# Designing a minibinder against DNA polymerase subunit beta

The target was DNA polymerase subunit beta from Mucilaginibacter.

Target sequence: MLQDSPIFQSQEFINLCEVHKIKELYAFGSLAKGTATDDSDVDLIVELYETDPVFKGKLLLSLYSKLESYFKKKVDLLTFDSIKNPILEEYIGTSKQIVYARELQES

Starting minibinder: MTEEELFERARRQYRRAMRILKRMEEEADRNPELFPEDEELMEQIYGIAAAIQSSPPDRAEELETLQREVERVAEEFAARIAARRRR

This is the structural model for those sequences.
């Protein structure tokens, strides 16, 4: 399970997700398929609680920057709204794995 | 061109646009008197960032529209800097 990987279990990663009010974060692409190399990009899909476009955009811009710093790699960050294309839905749906969920953190 | 290649090209273009917006935010942070955090231009930059992340990556018209929006805010950003130099 990709979620059990040390990079997704660190306090730094979890705090980054909490600070940005992430509801769920998924990996897809080569990372989720187990074909990633040291040169691979990190492909992520995020769902945020924030709905206002200005505040959401600020969170997404910050999150994009901080995730690239955390992974030391190029990051592609999408939202589920961008996945209304059938080709994308199929590509992502067959490979995506959850790596953070706020509900699983609450106790 | 395959569906997968179109997807990868769109992701590269979205990533480039996000970097341009991030560079503008960083420059604005260095010039807070010229770019107050809560004024209209900054709200436009953030709105475009949200739109980029919500757009279907395989639609050329939407990508072209987003690219034009990034250019527009970049031109307004540069014009404000140029106006300060005349001082």

All structures, and all verdicts on whether binding rose, fell or held steady, were computed rather than measured.

Variant 1. The binder received Met18Phe + Glu25Val + Tyr46Ile, and the predicted outcome was a steep decline in binding. In the starting design, all three positions touched target Leu61, with Met18 also reaching target Tyr64 and Tyr46 covering target Val54, Gly57 and Lys58. The variant could not be placed reliably on the target, and no single replacement could be blamed. The starting design remained the current lead.

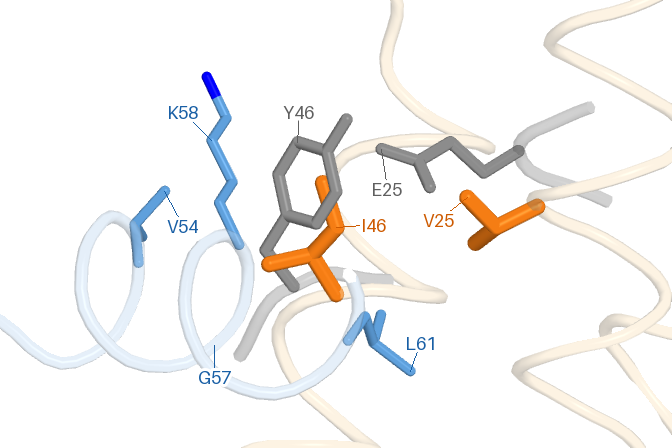
Tyr46Ile and Glu25Val beside target Val54, Gly57, Lys58 and Leu61, with old side chains in gray, new ones in orange and target residues in blue. These views use one predicted model apiece and draw its polar contacts as dashes; a bond that most other predictions lack is treated as absent in the text.

Variant 2. For modelled binding, Phe7Tyr + Met18Trp was inconsequential. The larger Trp18 added target Leu60 to its neighbors, while Tyr7 kept target Leu88 and Tyr91 but lost Phe28 and Leu78. The salt bridge from binder Arg19 to target Glu68 also disappeared. Gains and losses may have cancelled, and neither replacement was kept.

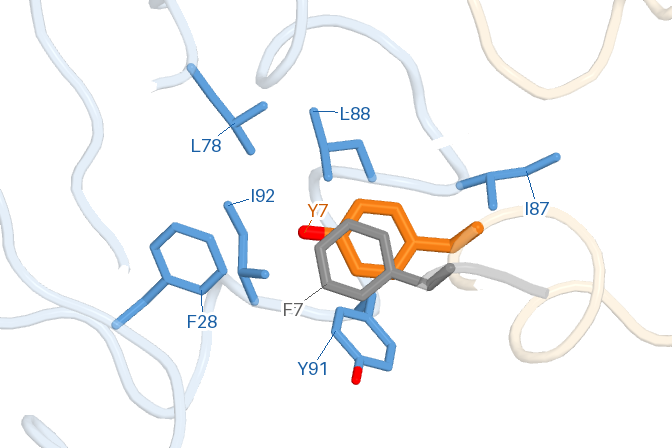
Phe7Tyr among target Phe28, Leu78, Leu88 and Tyr91.

Variant 3. With Tyr46Glu, predicted association was strongly disfavored relative to the current lead. Tyrosine had lain against target Val54, Gly57, Lys58 and Leu61, whereas glutamate left no dependable binding arrangement. Although an acid might seem a natural partner for Lys58, this largely nonpolar patch probably needed the broad ring. Tyr46 stayed.

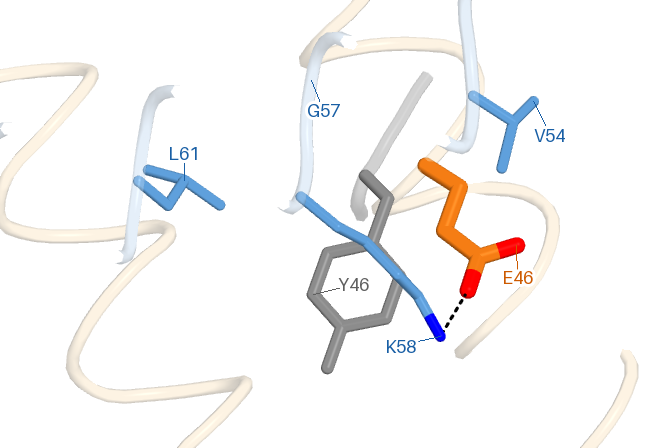
Tyr46Glu with target Val54, Gly57, Lys58 and Leu61.

Variant 4. There was reason to expect that Arg11Lys made binding stronger. Lysine preserved the salt bridges to target Asp43 and Asp76 and now also rested against Asp43. Elsewhere, binder Tyr14 met target Leu78, although binder Glu8 came near the similarly charged target Asp41. The smaller positive group may have fitted this acidic cluster more easily. This variant became the current lead.

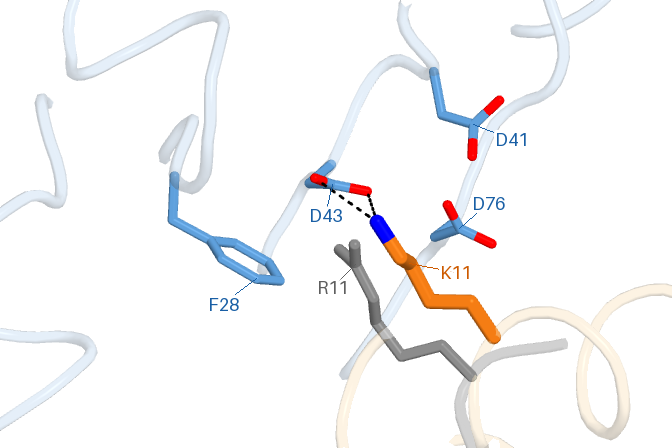
Arg11Lys near target Phe28, Asp41, Asp43 and Asp76.

Variant 5. The next replacement was Arg15Tyr, and computed binding was essentially unchanged. Arginine had formed salt bridges with target Asp41 and Asp76, but beside the positive target Lys74. Tyrosine instead lay against target Tyr64, Lys74 and Val75, while binder Lys11 lost its bridge to Asp76. Packing apparently made up for charge pairing, and the replacement was not adopted.

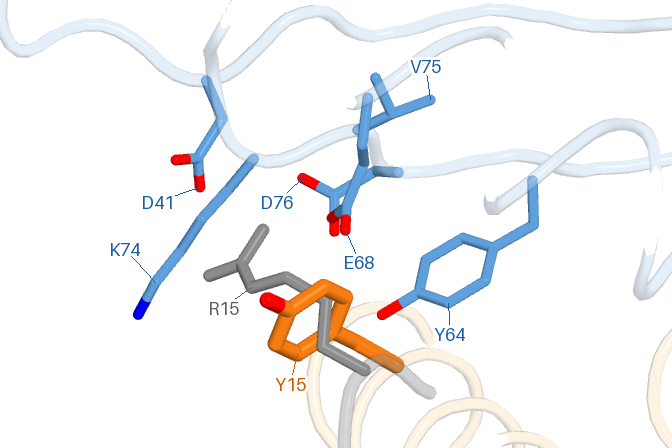
Arg15Tyr with target Asp41, Tyr64, Lys74, Val75 and Asp76.

Variant 6. Arg15Phe + Arg19Phe was very harmful to predicted binding. Binder Arg15 had paired with target Asp41 and Asp76, while Arg19 only grazed target Tyr64. No trustworthy complex emerged with the phenylalanines. Removing both positive charges near an acidic surface may have been too costly, though their separate effects were unknown. Both arginines were retained.

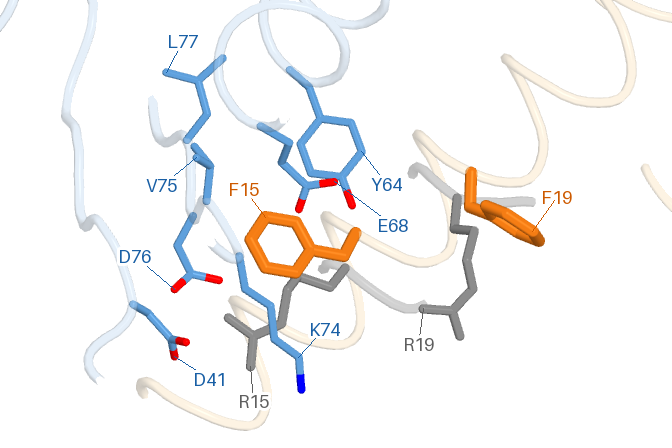
Arg15Phe and Arg19Phe, overlaid on the earlier design's pose, near target Asp41, Tyr64, Glu68, Lys74 and Asp76.

Variant 7. For the binder carrying Tyr46Thr + Ala49Val, modelled association fell far below that of the current lead. Both original residues had touched target Gly57, and the variant's position on the target was uncertain. Threonine probably could not span the surface that tyrosine covered, and valine may have crowded the close approach to the glycine. The pair was dropped.

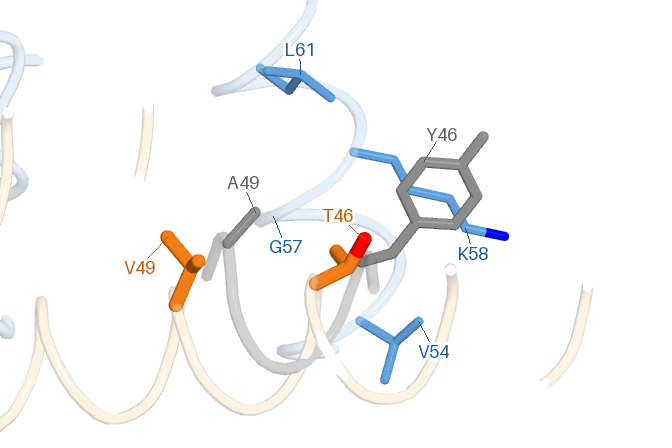
Tyr46Thr and Ala49Val facing target Val54, Gly57, Lys58 and Leu61.

Variant 8. Met18Leu + Ser54Thr + Asp58Glu was expected to weaken binding. Leu18 still met target Tyr64 but no longer reached Leu60 or Leu61. Thr54 kept a backbone hydrogen bond to target Ser82 while losing the hydrogen bond to Thr79, and Glu58 gave up the one to target Asn85. Any of these losses could have contributed, and the current lead stood.

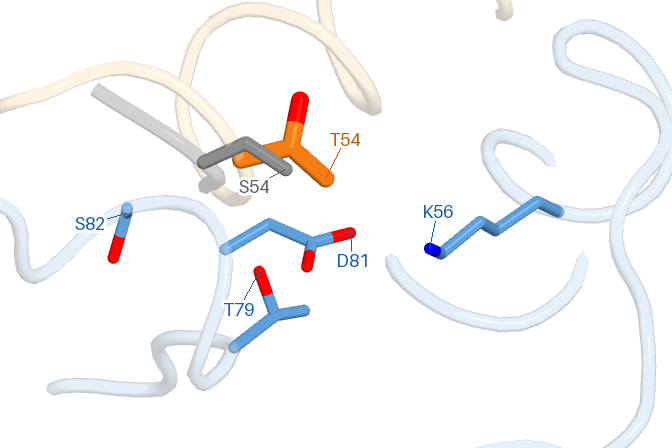
Ser54Thr beside target Lys56, Thr79, Asp81 and Ser82.

Variant 9. Leu21Tyr + Lys22Gln + Glu43Leu was introduced, and the result was a large drop in predicted binding. Previously, Leu21 and Lys22 had rested on target Leu61, Lys22 also on Ser65, and Glu43 on target Val54. The new complex was too uncertain for its contacts to explain the drop, and nothing was carried forward.

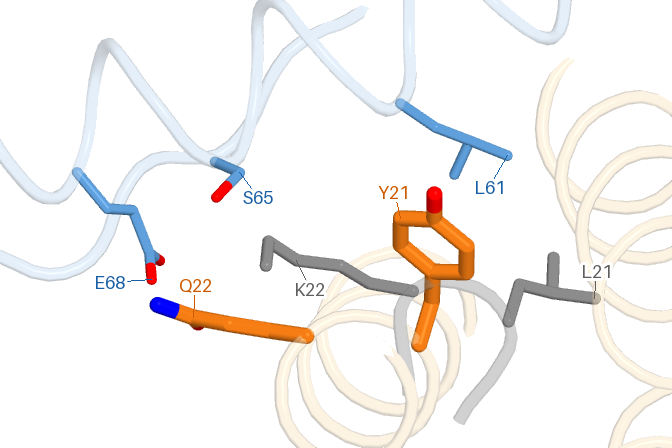
Lys22Gln and Leu21Tyr near target Leu61, Ser65 and Glu68.

Variant 10. For computed binding, Glu8Asp + Arg15Lys + Tyr46Met was severely damaging. Binder positions 8 and 15, formerly near target Asp41, kept their charges, while position 46 lost the ring that had covered target Val54, Gly57, Lys58 and Leu61. The variant found no convincing placement and was discarded. Earlier results made the missing tyrosine the likeliest cause, though it was not isolated here.

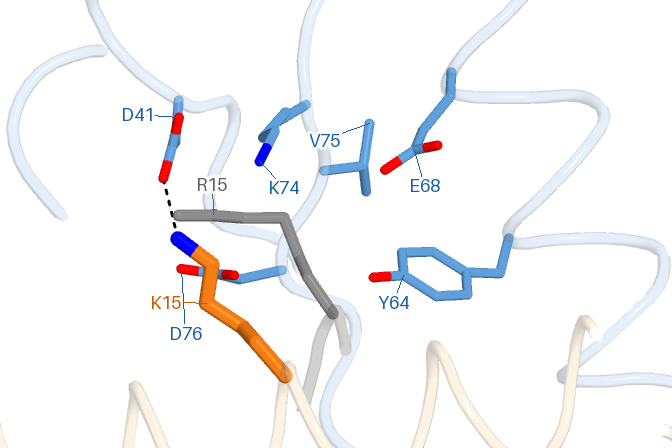
Arg15Lys with target Asp41, Tyr64, Lys74 and Asp76.

Variant 11. With Glu43Gln, predicted association was on par with the current lead. Glutamine leaned on target Val54 just as glutamate had, suggesting that this contact depended on their similar shape more than on charge. Glu43 was left in place.

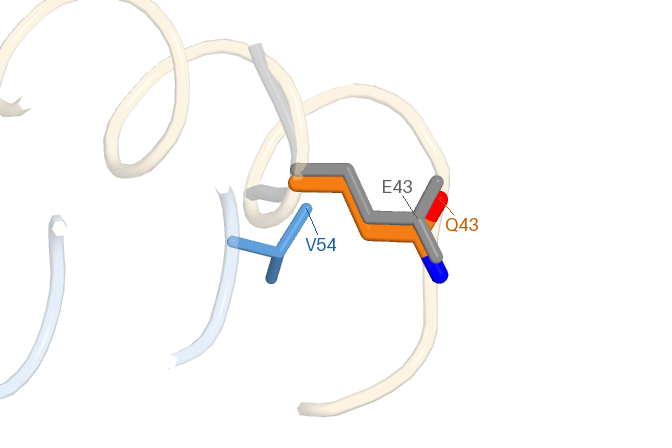
Glu43Gln next to target Val54.

Variant 12. Tyr14Arg + Pro57Ala was expected to strengthen binding. Arg14 kept contact with target Leu78 and formed a salt bridge to Asp76. Binder Lys11 and Arg15 both gave up their bridges to that aspartate, with Lys11 gaining one to target Asp41. In the binder's loop, position 57 left target Leu88 for Leu78 and Ser82, making a backbone hydrogen bond with the latter, perhaps because alanine has the amide hydrogen that proline lacks. Either replacement might have driven the gain, and both entered the current lead.

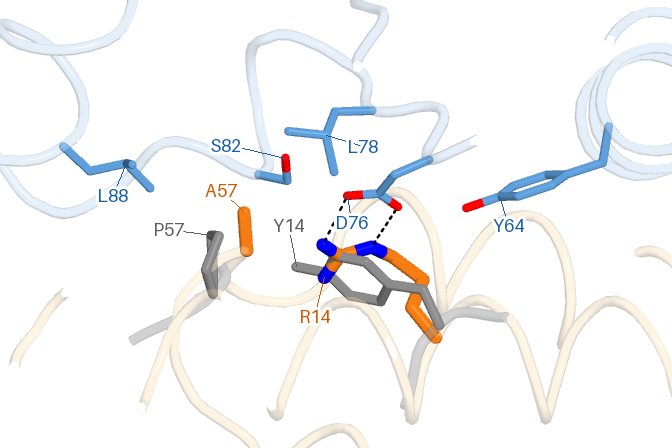
Pro57Ala and Tyr14Arg with target Tyr64, Asp76, Leu78, Ser82 and Leu88.

Variant 13. The binder was given Lys11Tyr + Asp58Trp, and modelled binding declined sharply. Tyr11 still touched target Asp76 but could not reproduce the salt bridges to Asp41 and Asp43. Trp58 lay against target Asn85 without the former hydrogen bond. New hydrogen bonds from binder Gln53 and Ser54 apparently did not compensate, and the variant was set aside.

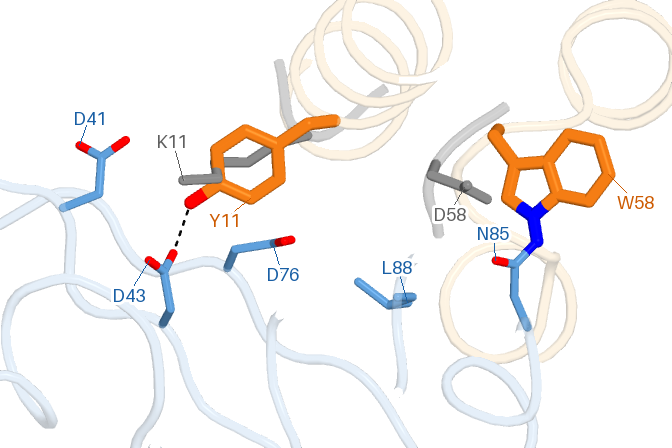
Lys11Tyr and Asp58Trp with target Asp41, Asp43, Asp76, Asn85 and Leu88.

Variant 14. Pro56Gly made little difference to predicted binding. Proline had rested against target Lys84, whereas glycine only brushed target Ser82 and Lys84. Neither that contact nor proline's rigidity seemed essential, and the current lead kept Pro56.

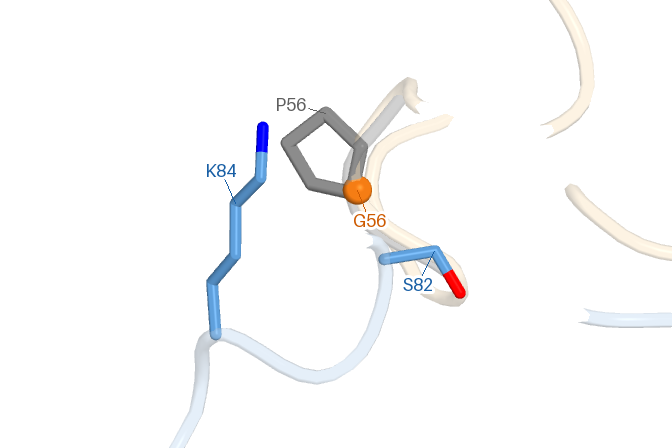
Pro56Gly beside target Ser82 and Lys84.

Variant 15. For the binder carrying Arg15Phe + Met18Trp + Ala57Trp, computed association was disfavored relative to the current lead. Phe15 spread over target Asp41, Lys74, Val75 and Asp76 but forfeited the salt bridge to Asp41, while Trp18 added target Leu60. Trp57 shifted to target Leu88 and Ile92, losing the backbone hydrogen bond with Ser82. The added bulk seemingly did not repay the lost polar interactions, so none of it was kept.

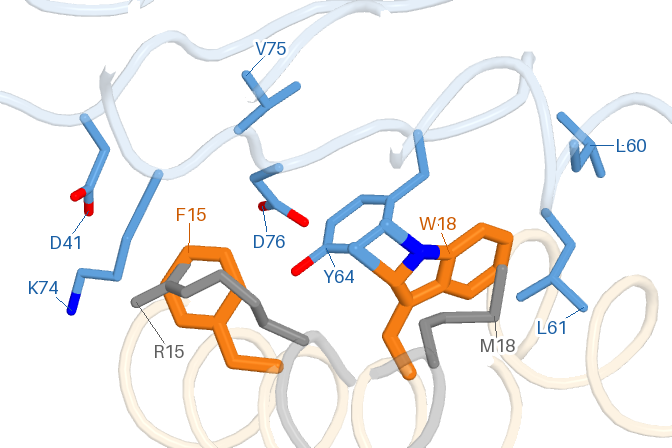
Arg15Phe and Met18Trp among target Asp41, Leu60, Leu61, Tyr64, Lys74 and Asp76.

Variant 16. There was reason to expect that Ser55Tyr made binding weaker. Both side chains made only glancing contact with target Ser82, so the position's own contacts did not explain the result. Binder Ala57 did stop nestling against Ser82, hinting that the large ring disturbed the loop. Ser55 stayed.

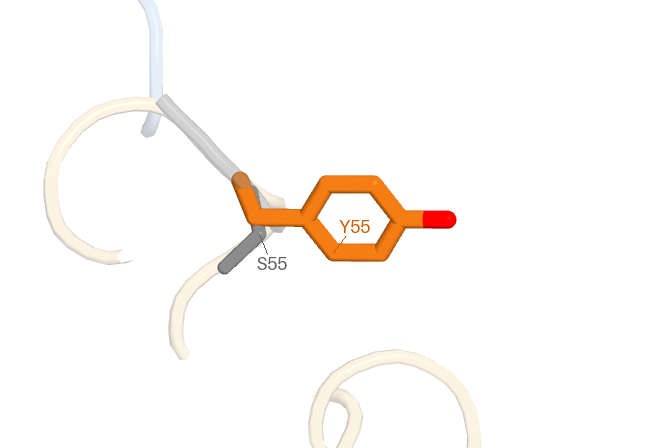
Ser55Tyr, with no target residue near enough to be drawn.

Variant 17. Asp58Glu was made on its own, and the predicted outcome was a decline. Glutamate touched target Asn85 and Leu88 but lost aspartate's hydrogen bond to Asn85. Binder Ser54 also lost its hydrogen bond to target Asp81, and binder Ala57 its packing against Leu78 and Ser82. With charge unchanged, the extra methylene probably upset the loop's fit. Asp58 was retained.

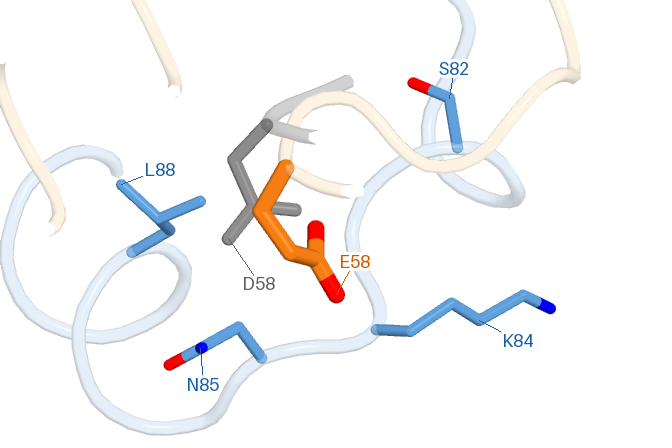
Asp58Glu near target Ser82, Lys84, Asn85 and Leu88.

Variant 18. For modelled binding, Ala50Gln was roughly neutral. Glutamine maintained contact with target Pro53 and extended to Lys56, while binder Ala49 picked up target Leu61. There seemed to be room for a larger side chain, but these additions brought no clear benefit, and the current lead was unchanged.

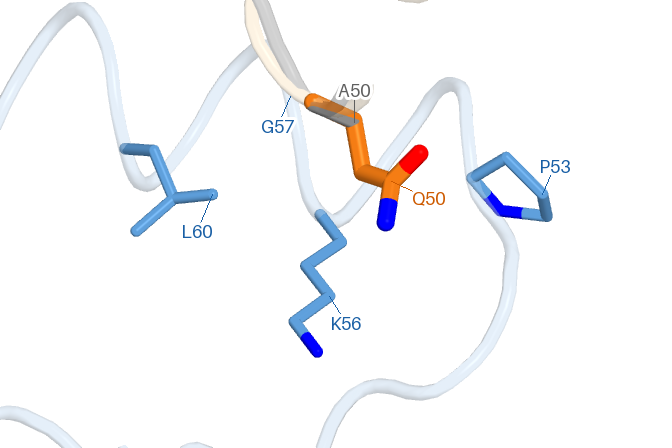
Ala50Gln facing target Pro53, Lys56, Gly57 and Leu60.

Variant 19. With Ala50Tyr + Gln53Val + Glu69Arg, predicted association was favored over the current lead. Tyr50 lay against target Pro53 and Lys56. Binder Val53 kept target Leu60 and added Leu78, giving up a hydrogen bond to Thr79. Binder position 69 had no lasting contact with the target before or after. Better nonpolar packing was a plausible explanation, although no replacement could be credited alone. All three were kept.

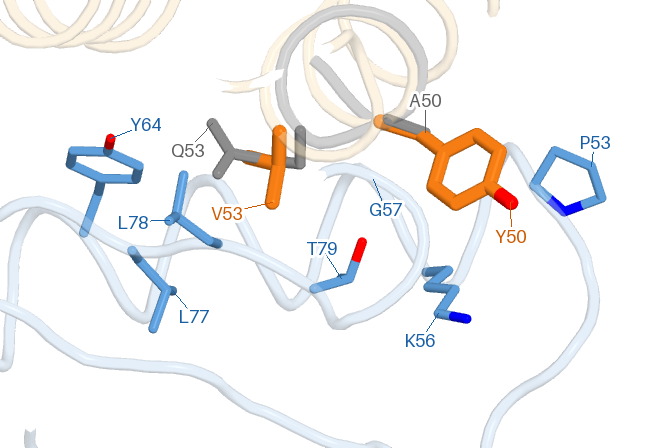
Gln53Val and Ala50Tyr with target Pro53, Lys56, Leu78 and Thr79.

That last variant was the best overall, with predicted binding far better than the starting design's. It carried Arg11Lys + Tyr14Arg + Ala50Tyr + Gln53Val + Pro57Ala + Glu69Arg.

Final sequence: MTEEELFERAKRQRRRAMRILKRMEEEADRNPELFPEDEELMEQIYGIAYAIVSSPADRAEELETLQRRVERVAEEFAARIAARRRR

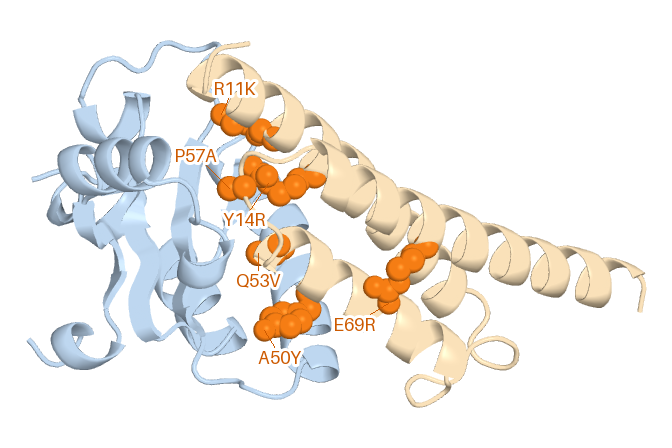
The whole final complex, with the target in pale blue, the binder in pale orange and side chains that differ from the start as orange spheres.

Taken together, the predictions favored a binder that covered the target helix from Pro53 to Tyr64 with aromatic and nonpolar side chains. Binder Tyr46 had the strongest support, since every variant without it fared far worse, although only glutamate was tried alone. Binder Met18, Leu21 and Ala49 helped cover this surface, and Tyr50 and Val53 joined them as part of a favorable combination. Binder Phe7 occupied another nonpolar patch, formed by target Phe28, Leu78 and Leu88.

Opposite target Asp41, Asp43 and Asp76, the predictions favored positive charge, with lysine preferred to arginine at binder position 11 and arginines at 14 and 15 in the best design. Position 15 tolerated tyrosine, so not every salt bridge appeared essential. Near target Ser82 and Asn85, they favored a binder loop with short side chains: Ser55, Ala57 with its backbone hydrogen bond, and Asp58 in preference to the longer glutamate.

The predictions argued against removing the ring at binder position 46, adding bulk at 55 or lengthening 58. Combinations that put aromatic rings at 11 and 58, at 15 and 19, or at 15, 18 and 57 were also disfavored. Extra contact alone did not reliably improve modelled binding, especially when it displaced a salt bridge or hydrogen bond.